# Mutations in a nanobody against cytochrome c oxidase assembly factor 8-like

The target is cytochrome c oxidase assembly factor 8-like from *Myxine glutinosa*: MHTLIRAFCGSRTPIRLGNTLSCRFSAKIEHQFSPPSGSVRDWVGPPDCKSNLRPVIPYISPKESDLERSLRHLRMDTQDWNQRFWSTNNKSYVRAKQDFELKRLEEKGLRRWNVDGTRNRLSADEMGEFFELFLDANYMKHLEYNKEWYRRNFLITWLMFRVVLTKLMRLGA

The starting nanobody, numbered sequentially along its chain, is: QVQLVESGGGLVQAGGSLRLSCAASGFTFSYVYMAWYRQAPGKEREWVAAIDPSTGSTKYADSVKGRFTISRDNAKNTVYLQMNSLKPEDTAVYYCYVLDLDEYWGQGTQVTVSA

Computed backbone of the complex, before any changes:
């Protein structure tokens, strides 16, 4: 089941536990990835610090057809949709984990930090309980995400095929 | 099958507002990419605005940014174009565009902006 879910969620790299915290003050740096001037190919940027996904900046032809414009908008909107979903999901996970931890420590009469500076943590079993609760609470959300992901990828693939076919017919004319 | 009905066009003074509607039915998917195009007399058809029905993400041509707003009502399968601060150069036939498995165009609605 876990392997199948990873396969259907596409080409995401495995979650690297330390990387989300290694995001620097990128919001303060107005630099965003941008393609070189005159590029004729799609560009793939560095991983987004909140979603850990790589953005793609599509090439825009000066003679873009209506179909090509619609495909470009759909691809960009799909990228934005996917990045927003995983950014929101990661934020929800972190918040829910913190709330669960604090609640369980409070029930034990403990604080997060002892007077001597040592940290109180939940056991592996308690964290396993949290993980199961989080997956159950978010099951329908992830199911709807997968359904929408497949819908978008089917339509994008179909449109890309139509764009290629149109270009081949133009060469044969 | 897929049917598109535009409405809301007409004559308006410069600086005025209009709201176009496009009622749509017969799609393969529950929600589809929708856009507005326009064609002024003697000019090629140009894209105006688009909306992704699943996210509500909107995009606009530079010539209409800040003045036009595209929106949707998925329950009614209707897309809207709110046009504010209209200029004489906005005079055109406005077409609803829907992309399902194929491209679909409405019959167009005339918008005329007088000086």

Every structure here is a prediction, and every statement about binding is inferred from those structures without measurement.

## L99S

The CDR3 mutation L99S is expected to reduce affinity sharply relative to the parent sequence, the best design so far and at this point the starting nanobody. The original leucine packs against target L159, whereas the mutant cannot be placed reliably on the target. A small polar side chain probably suits this hydrophobic spot poorly.

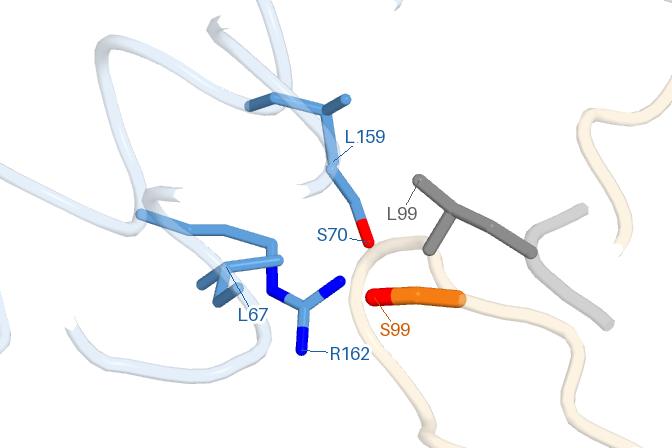
L99S is overlaid on the parent pose near target L67, S70, L159 and R162, with the old side chain gray, the new one orange and target residues blue. Each close-up shows one of several predicted models, with close polar atoms joined by dashes; only those that persist from model to model count as bonds in the text.

## Y33A/S54L/L101N

Y33A/S54L/L101N is expected to be a much weaker binder. In the parent sequence, Y33 in CDR1 packs on target S70 and H73 and hydrogen bonds to the histidine, while S54 in CDR2 hydrogen bonds to target E148 and R152. L101 in CDR3 rests on target F154, its backbone bonding to W158 and R162. With all three loops altered, no dependable pose emerges, and no single mutation can be blamed.

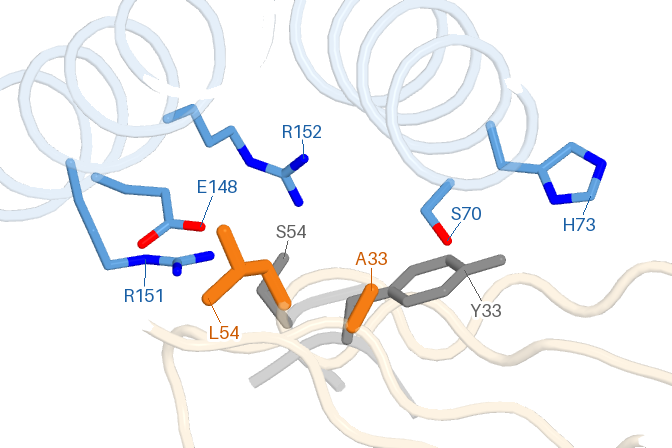
S54L and Y33A are overlaid on the parent pose near target S70, H73, E148, R151 and R152.

## L99E

A large loss of affinity is expected from L99E. Glutamate replaces the leucine that meets target L159, and the complex becomes uncertain. Burying a carboxylate is costly, so this result and L99S together suggest that polar side chains are unwelcome here.

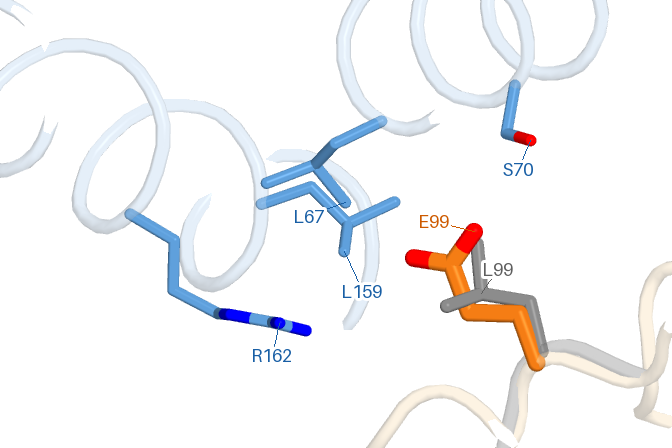
L99E is overlaid on the parent pose near target L67, S70, L159 and R162.

## Y31W/Y33F/Y97I

The Y31W/Y33F/Y97I mutant is expected to be a far weaker binder. Y31 in CDR1 originally lies against target E148 and R151, while Y33 and the CDR3 residue Y97 hydrogen bond to target H73 and S70, respectively. The mutant has no reliable binding mode. Removing those hydroxyls may contribute, as may the bulk of tryptophan.

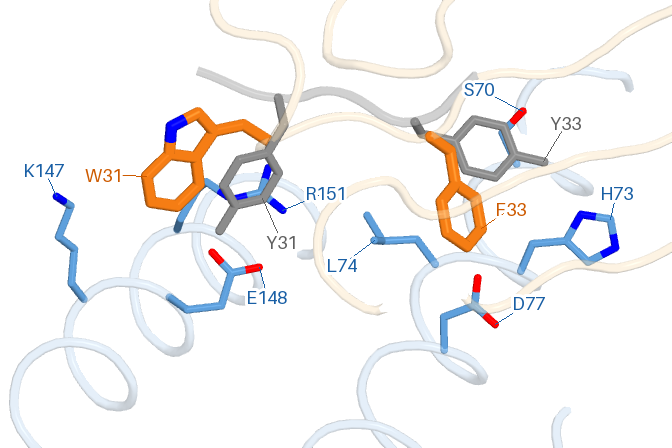
Y31W and Y33F are overlaid on the parent pose near target S70, H73, L74, D77, K147, E148 and R151.

## D52F

D52F, in CDR2, is expected to enhance affinity. The aspartate forms a salt bridge with target R152 but sits close to the like charge of target D77. Phenylalanine instead packs on target H73, L74 and D77, and the added nonpolar contact and relief of repulsion apparently outweigh the lost bridge.

Elsewhere, binder V32 gains packing on target L155, and framework Y37 a hydrogen bond to target R69. Binder S54, T55 and L101 lose their contacts with target R152, W81 and F154, respectively. This mutant becomes the parent sequence.

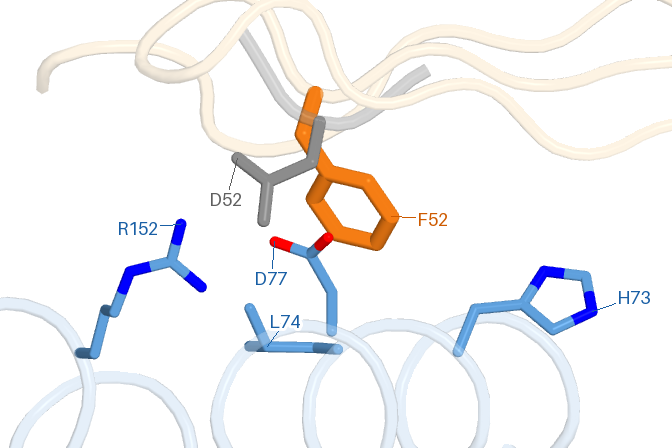
D52F is shown with target H73, L74, D77 and R152.

## Y33H/S57R/K59Q

Combining Y33H/S57R/K59Q is expected to reduce affinity greatly. Binder Y33 and the CDR2 residue K59 both lie against target H73, and nearby S57 hydrogen bonds to target D77. Although arginine might seem a natural partner for that aspartate, the mutant finds no convincing pose. Disturbing several neighbors along one target helix may be too much to accommodate.

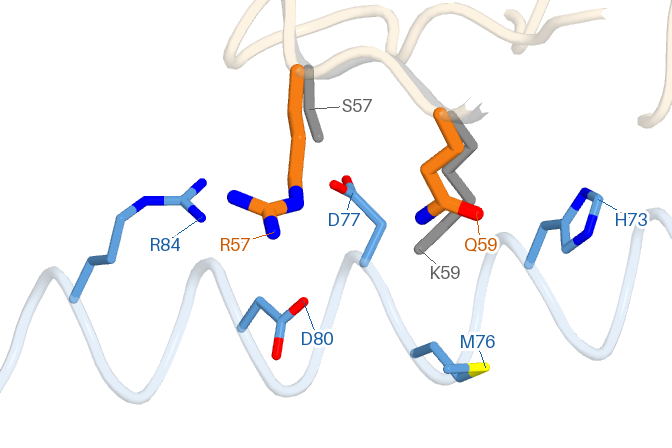
K59Q and S57R are overlaid on the parent pose near target H73, M76, D77, D80 and R84.

## S30R/L99I/D102E

S30R/L99I/D102E is expected to leave affinity about the same, and the parent sequence is kept. Binder I99 preserves packing on target L159 and adds S70, consistent with a tolerance for aliphatic side chains, while binder L101 regains target F154. In CDR1, R30 loses the serine's faint contact with target R151. In CDR3, E102 only grazes target R162, where aspartate makes a salt bridge. Gains and losses may cancel.

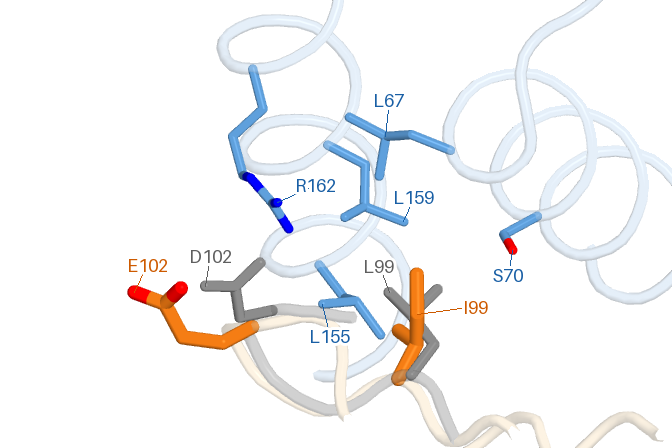
L99I and D102E are shown with target L67, S70, L155, L159 and R162.

## S54T

No appreciable change in affinity is expected from S54T. The serine now hydrogen bonds to target E148 and R151; threonine bonds to target R152 instead, and binder T55 gains a bond to target D77. Either small hydroxyl residue seems able to find a partner on this charged surface. The serine is retained.

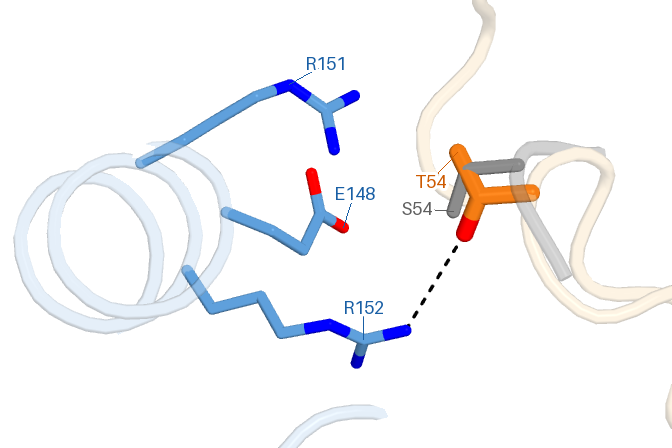
S54T is shown with target E148, R151 and R152.

## V32H/T55Q/E103D

V32H/T55Q/E103D is expected to be a much weaker binder. V32 in CDR1 sits against target L74 and L155, T55 in CDR2 brushes target D77, W81 and R152, and E103 in CDR3 packs on target L67 and bonds to its backbone. The mutant's placement is unresolved. A polar ring between two leucines is a plausible cause, although the shorter acid or longer glutamine could also matter.

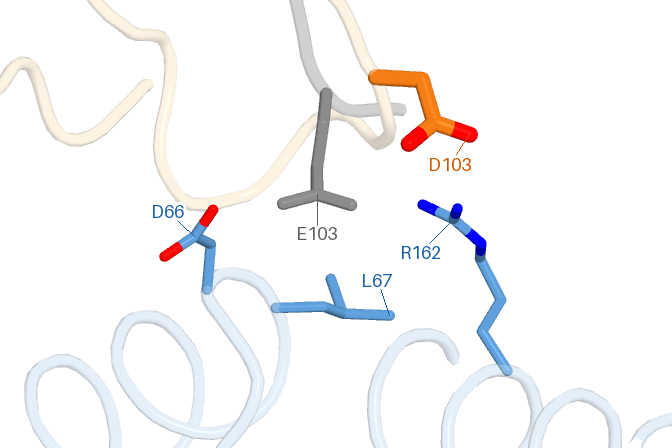
E103D is overlaid on the parent pose near target D66, L67 and R162.

## D102Y

With D102Y, the nanobody is expected to be an equally strong binder. The salt bridge to target R162 gives way to tyrosine packing on target W158 and R162, while binder E103 stops packing on target L67. Aromatic contact appears to be an even exchange for the ion pair, and the parent sequence stays unchanged.

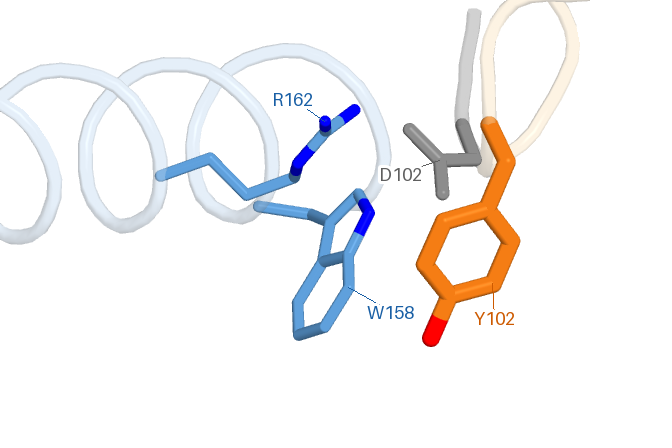
D102Y is shown with target W158 and R162.

## V32Y/T55F/D102E

Affinity is expected to be greatly reduced by V32Y/T55F/D102E. Large rings replace the valine against target L74 and L155 and the threonine near target W81, and the acid facing target R162 is lengthened. No trustworthy complex results. Since D102E appears earlier in a neutral mutant, crowding by one or both rings is the likelier explanation.

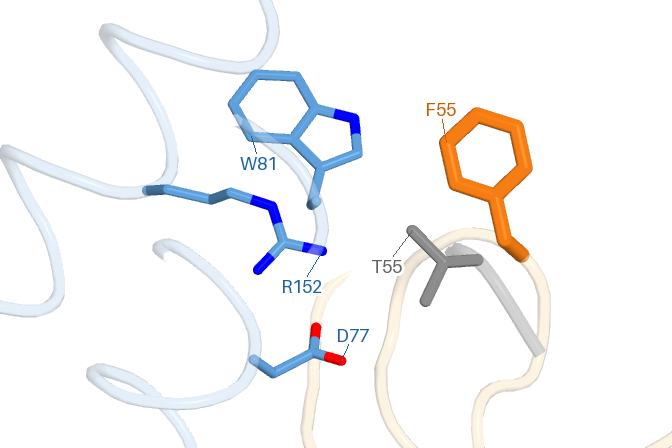
T55F is overlaid on the parent pose near target D77, W81 and R152.

## Y33L/Y97T/D100S

The Y33L/Y97T/D100S mutant is expected to be a far weaker binder. Both tyrosines pack on target S70, with Y97 hydrogen bonding to it and Y33 to target H73, whereas D100 in CDR3 scarcely reaches target L155. The mutant does not settle into a defined pose, plausibly because the shorter replacements cannot reproduce the tyrosine contacts.

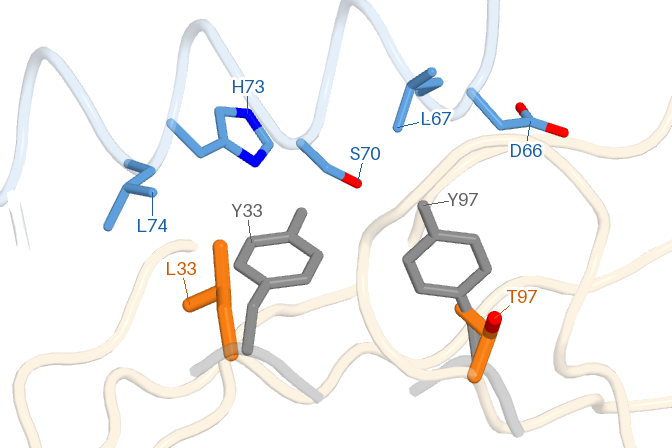
Y33L and Y97T are overlaid on the parent pose near target D66, L67, S70, H73 and L74.

## F29I/Y33F/D102N

F29I/Y33F/D102N is expected to reduce affinity. In CDR1, I29 loses the phenylalanine's packing on target F154, and F33 keeps target S70 but loses H73. Neutral N102 cannot form the salt bridge with target R162.

Binder P53 and L99 pick up target L74 and L67, respectively, but the V32 and Y37 contacts gained with D52F disappear. The result fits a role for the Y33 hydroxyl without isolating it.

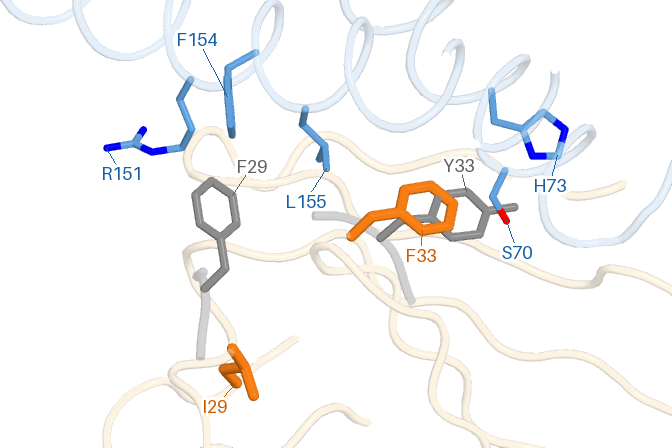
Y33F and F29I are shown with target S70, H73, R151, F154 and L155.

## F29L/L99G/D100L

Affinity is expected to be essentially unchanged by F29L/L99G/D100L, which is not carried forward. L29 and G99 give up contact with target F154 and L159, respectively. However, L100 goes well beyond the aspartate's marginal contact, packing on target L74 and L155 and bonding through its backbone to R162.

Binder V32 loses target L155, D102 loses its salt bridge, E103 shifts from target L67 to R162, and T55 bonds to target D77. Leucine at 99 is thus dispensable in this setting, perhaps because its neighbor supplies hydrophobic contact instead.

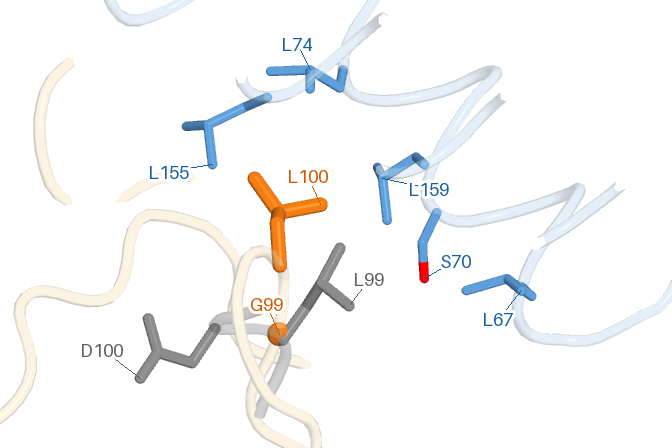
D100L and L99G are shown with target L67, S70, L74, L155 and L159.

## Y31P/V32I/D102Y

Y31P/V32I/D102Y is expected to be a stronger binder. Y31 has no persistent target contact in the current parent sequence, so little is lost with proline, which lightly touches target R151. I32 keeps the valine's packing on target L74 and L155 and extends it to R151. Y102 trades the salt bridge with target R162 for packing on W158.

The backbone of binder S30 also bonds to target R151, and T55 packs on target W81, although E103 loses target L67. Because D102Y alone is neutral, the CDR1 mutations probably contribute, through fuller packing or a stiffer loop. All three enter the parent sequence.

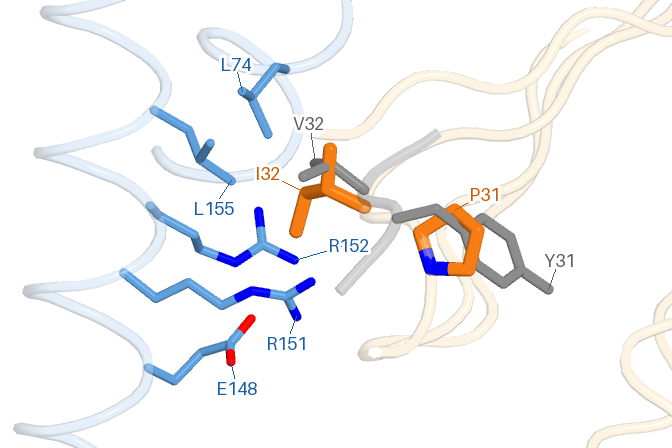
V32I and Y31P are shown with target L74, E148, R151, R152 and L155.

## T55D/S57R/Y97R

A steep reduction in affinity is expected for T55D/S57R/Y97R. T55 and S57 originally hydrogen bond to target D77, with T55 also packing on W81. D55 now forms a salt bridge with target R152 but lies near D77, and R57 bridges to target D77 and D80 but approaches R84.

R97 keeps a hydrogen bond to target S70 and adds contact with D66, yet loses the tyrosine's packing on S70. Binder Y37 loses its bond to target R69, and Y102 its packing on target W158. Repulsion and lost packing seem to outweigh the new salt bridges.

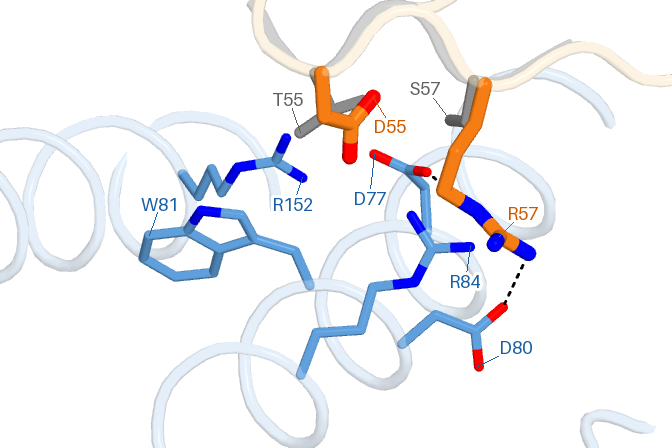
T55D and S57R are shown with target D77, D80, W81, R84 and R152.

## F52E

With F52E, the nanobody is expected to be a weaker binder. Glutamate still packs on target L74 and D77 and restores the salt bridge to R152, but it loses H73 and again puts negative charge beside D77. Binder Y97 also loses packing on target S70, while E103 regains target L67. Both acids tested here fare worse than phenylalanine, plausibly for the same reason.

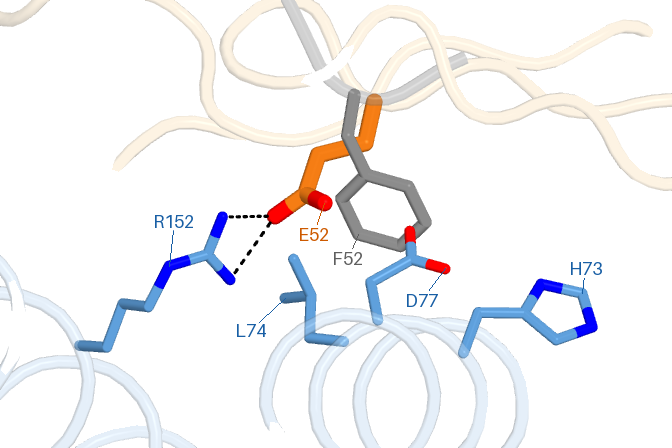
F52E is shown with target H73, L74, D77 and R152.

## Y33N/F52W/K59R

Y33N/F52W/K59R is expected to reduce affinity severely. All three original side chains pack on target H73, and the mutant has no well-defined pose. Shrinking one while enlarging the others may spoil the fit around the histidine, although tryptophan at 52 cannot be judged separately.

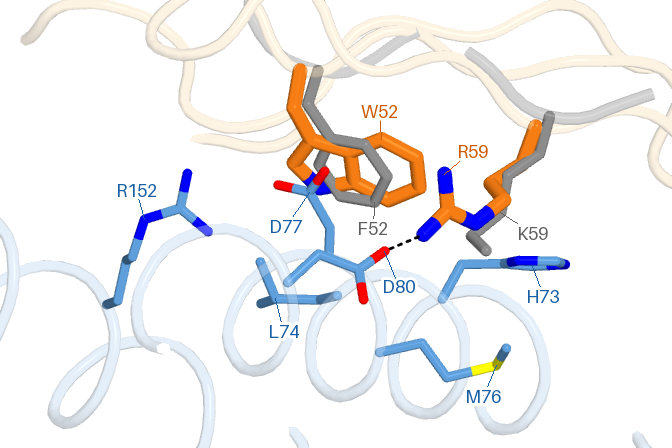
F52W and K59R are overlaid on the parent pose near target H73, L74, M76, D77, D80 and R152.

## The resulting design and the target's preferences

The best design carries Y31P/V32I/D52F/D102Y and is expected to be a much stronger binder than the starting nanobody, with moderate confidence in its modelled interface. Its sequence is: QVQLVESGGGLVQAGGSLRLSCAASGFTFSPIYMAWYRQAPGKEREWVAAIFPSTGSTKYADSVKGRFTISRDNAKNTVYLQMNSLKPEDTAVYYCYVLDLYEYWGQGTQVTVSA

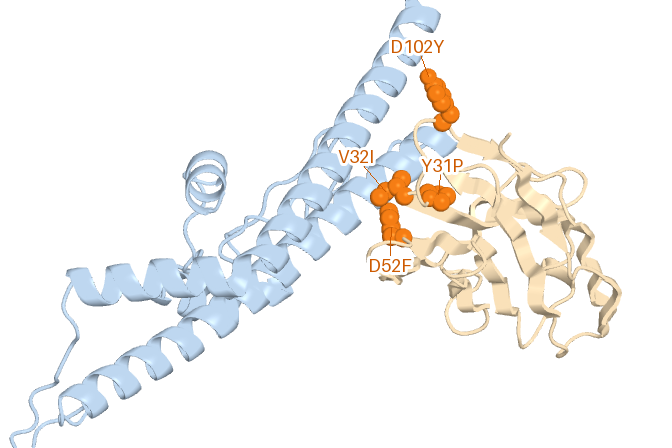
The whole complex is shown with the target pale blue, the binder pale orange and side chains that differ from the start as orange spheres.

The predictions favor nonpolar packing at the center of this helical site. Phenylalanine at binder position 52, against target H73, L74 and D77, is the only gain isolated to one mutation. Position 32 appears to suit valine or isoleucine against target L74 and L155. Position 99 accepts leucine or isoleucine against target L159, and glycine in a mutant that also has L100.

Around this center, the predictions favor keeping binder Y33 and Y97 against target H73 and S70, although neither is tested alone. Small hydroxyl residues at 54, 55 and 57 suit the charged surface around target D77, E148 and R152. Position 102 accepts aspartate facing target R162 or tyrosine against W158. Framework Y37, W47 and W105 cover target D66, R69 and H73, but are never varied.

The predictions disfavor acids at binder position 52 and serine or glutamate at 99. Less certainly, they argue against rings at 32 and large or charged residues at 55 and 57. Where the target's acidic and basic residues lie close together, a new salt bridge tends to bring a like-charge neighbor with it, and well-fitted neutral side chains are favored.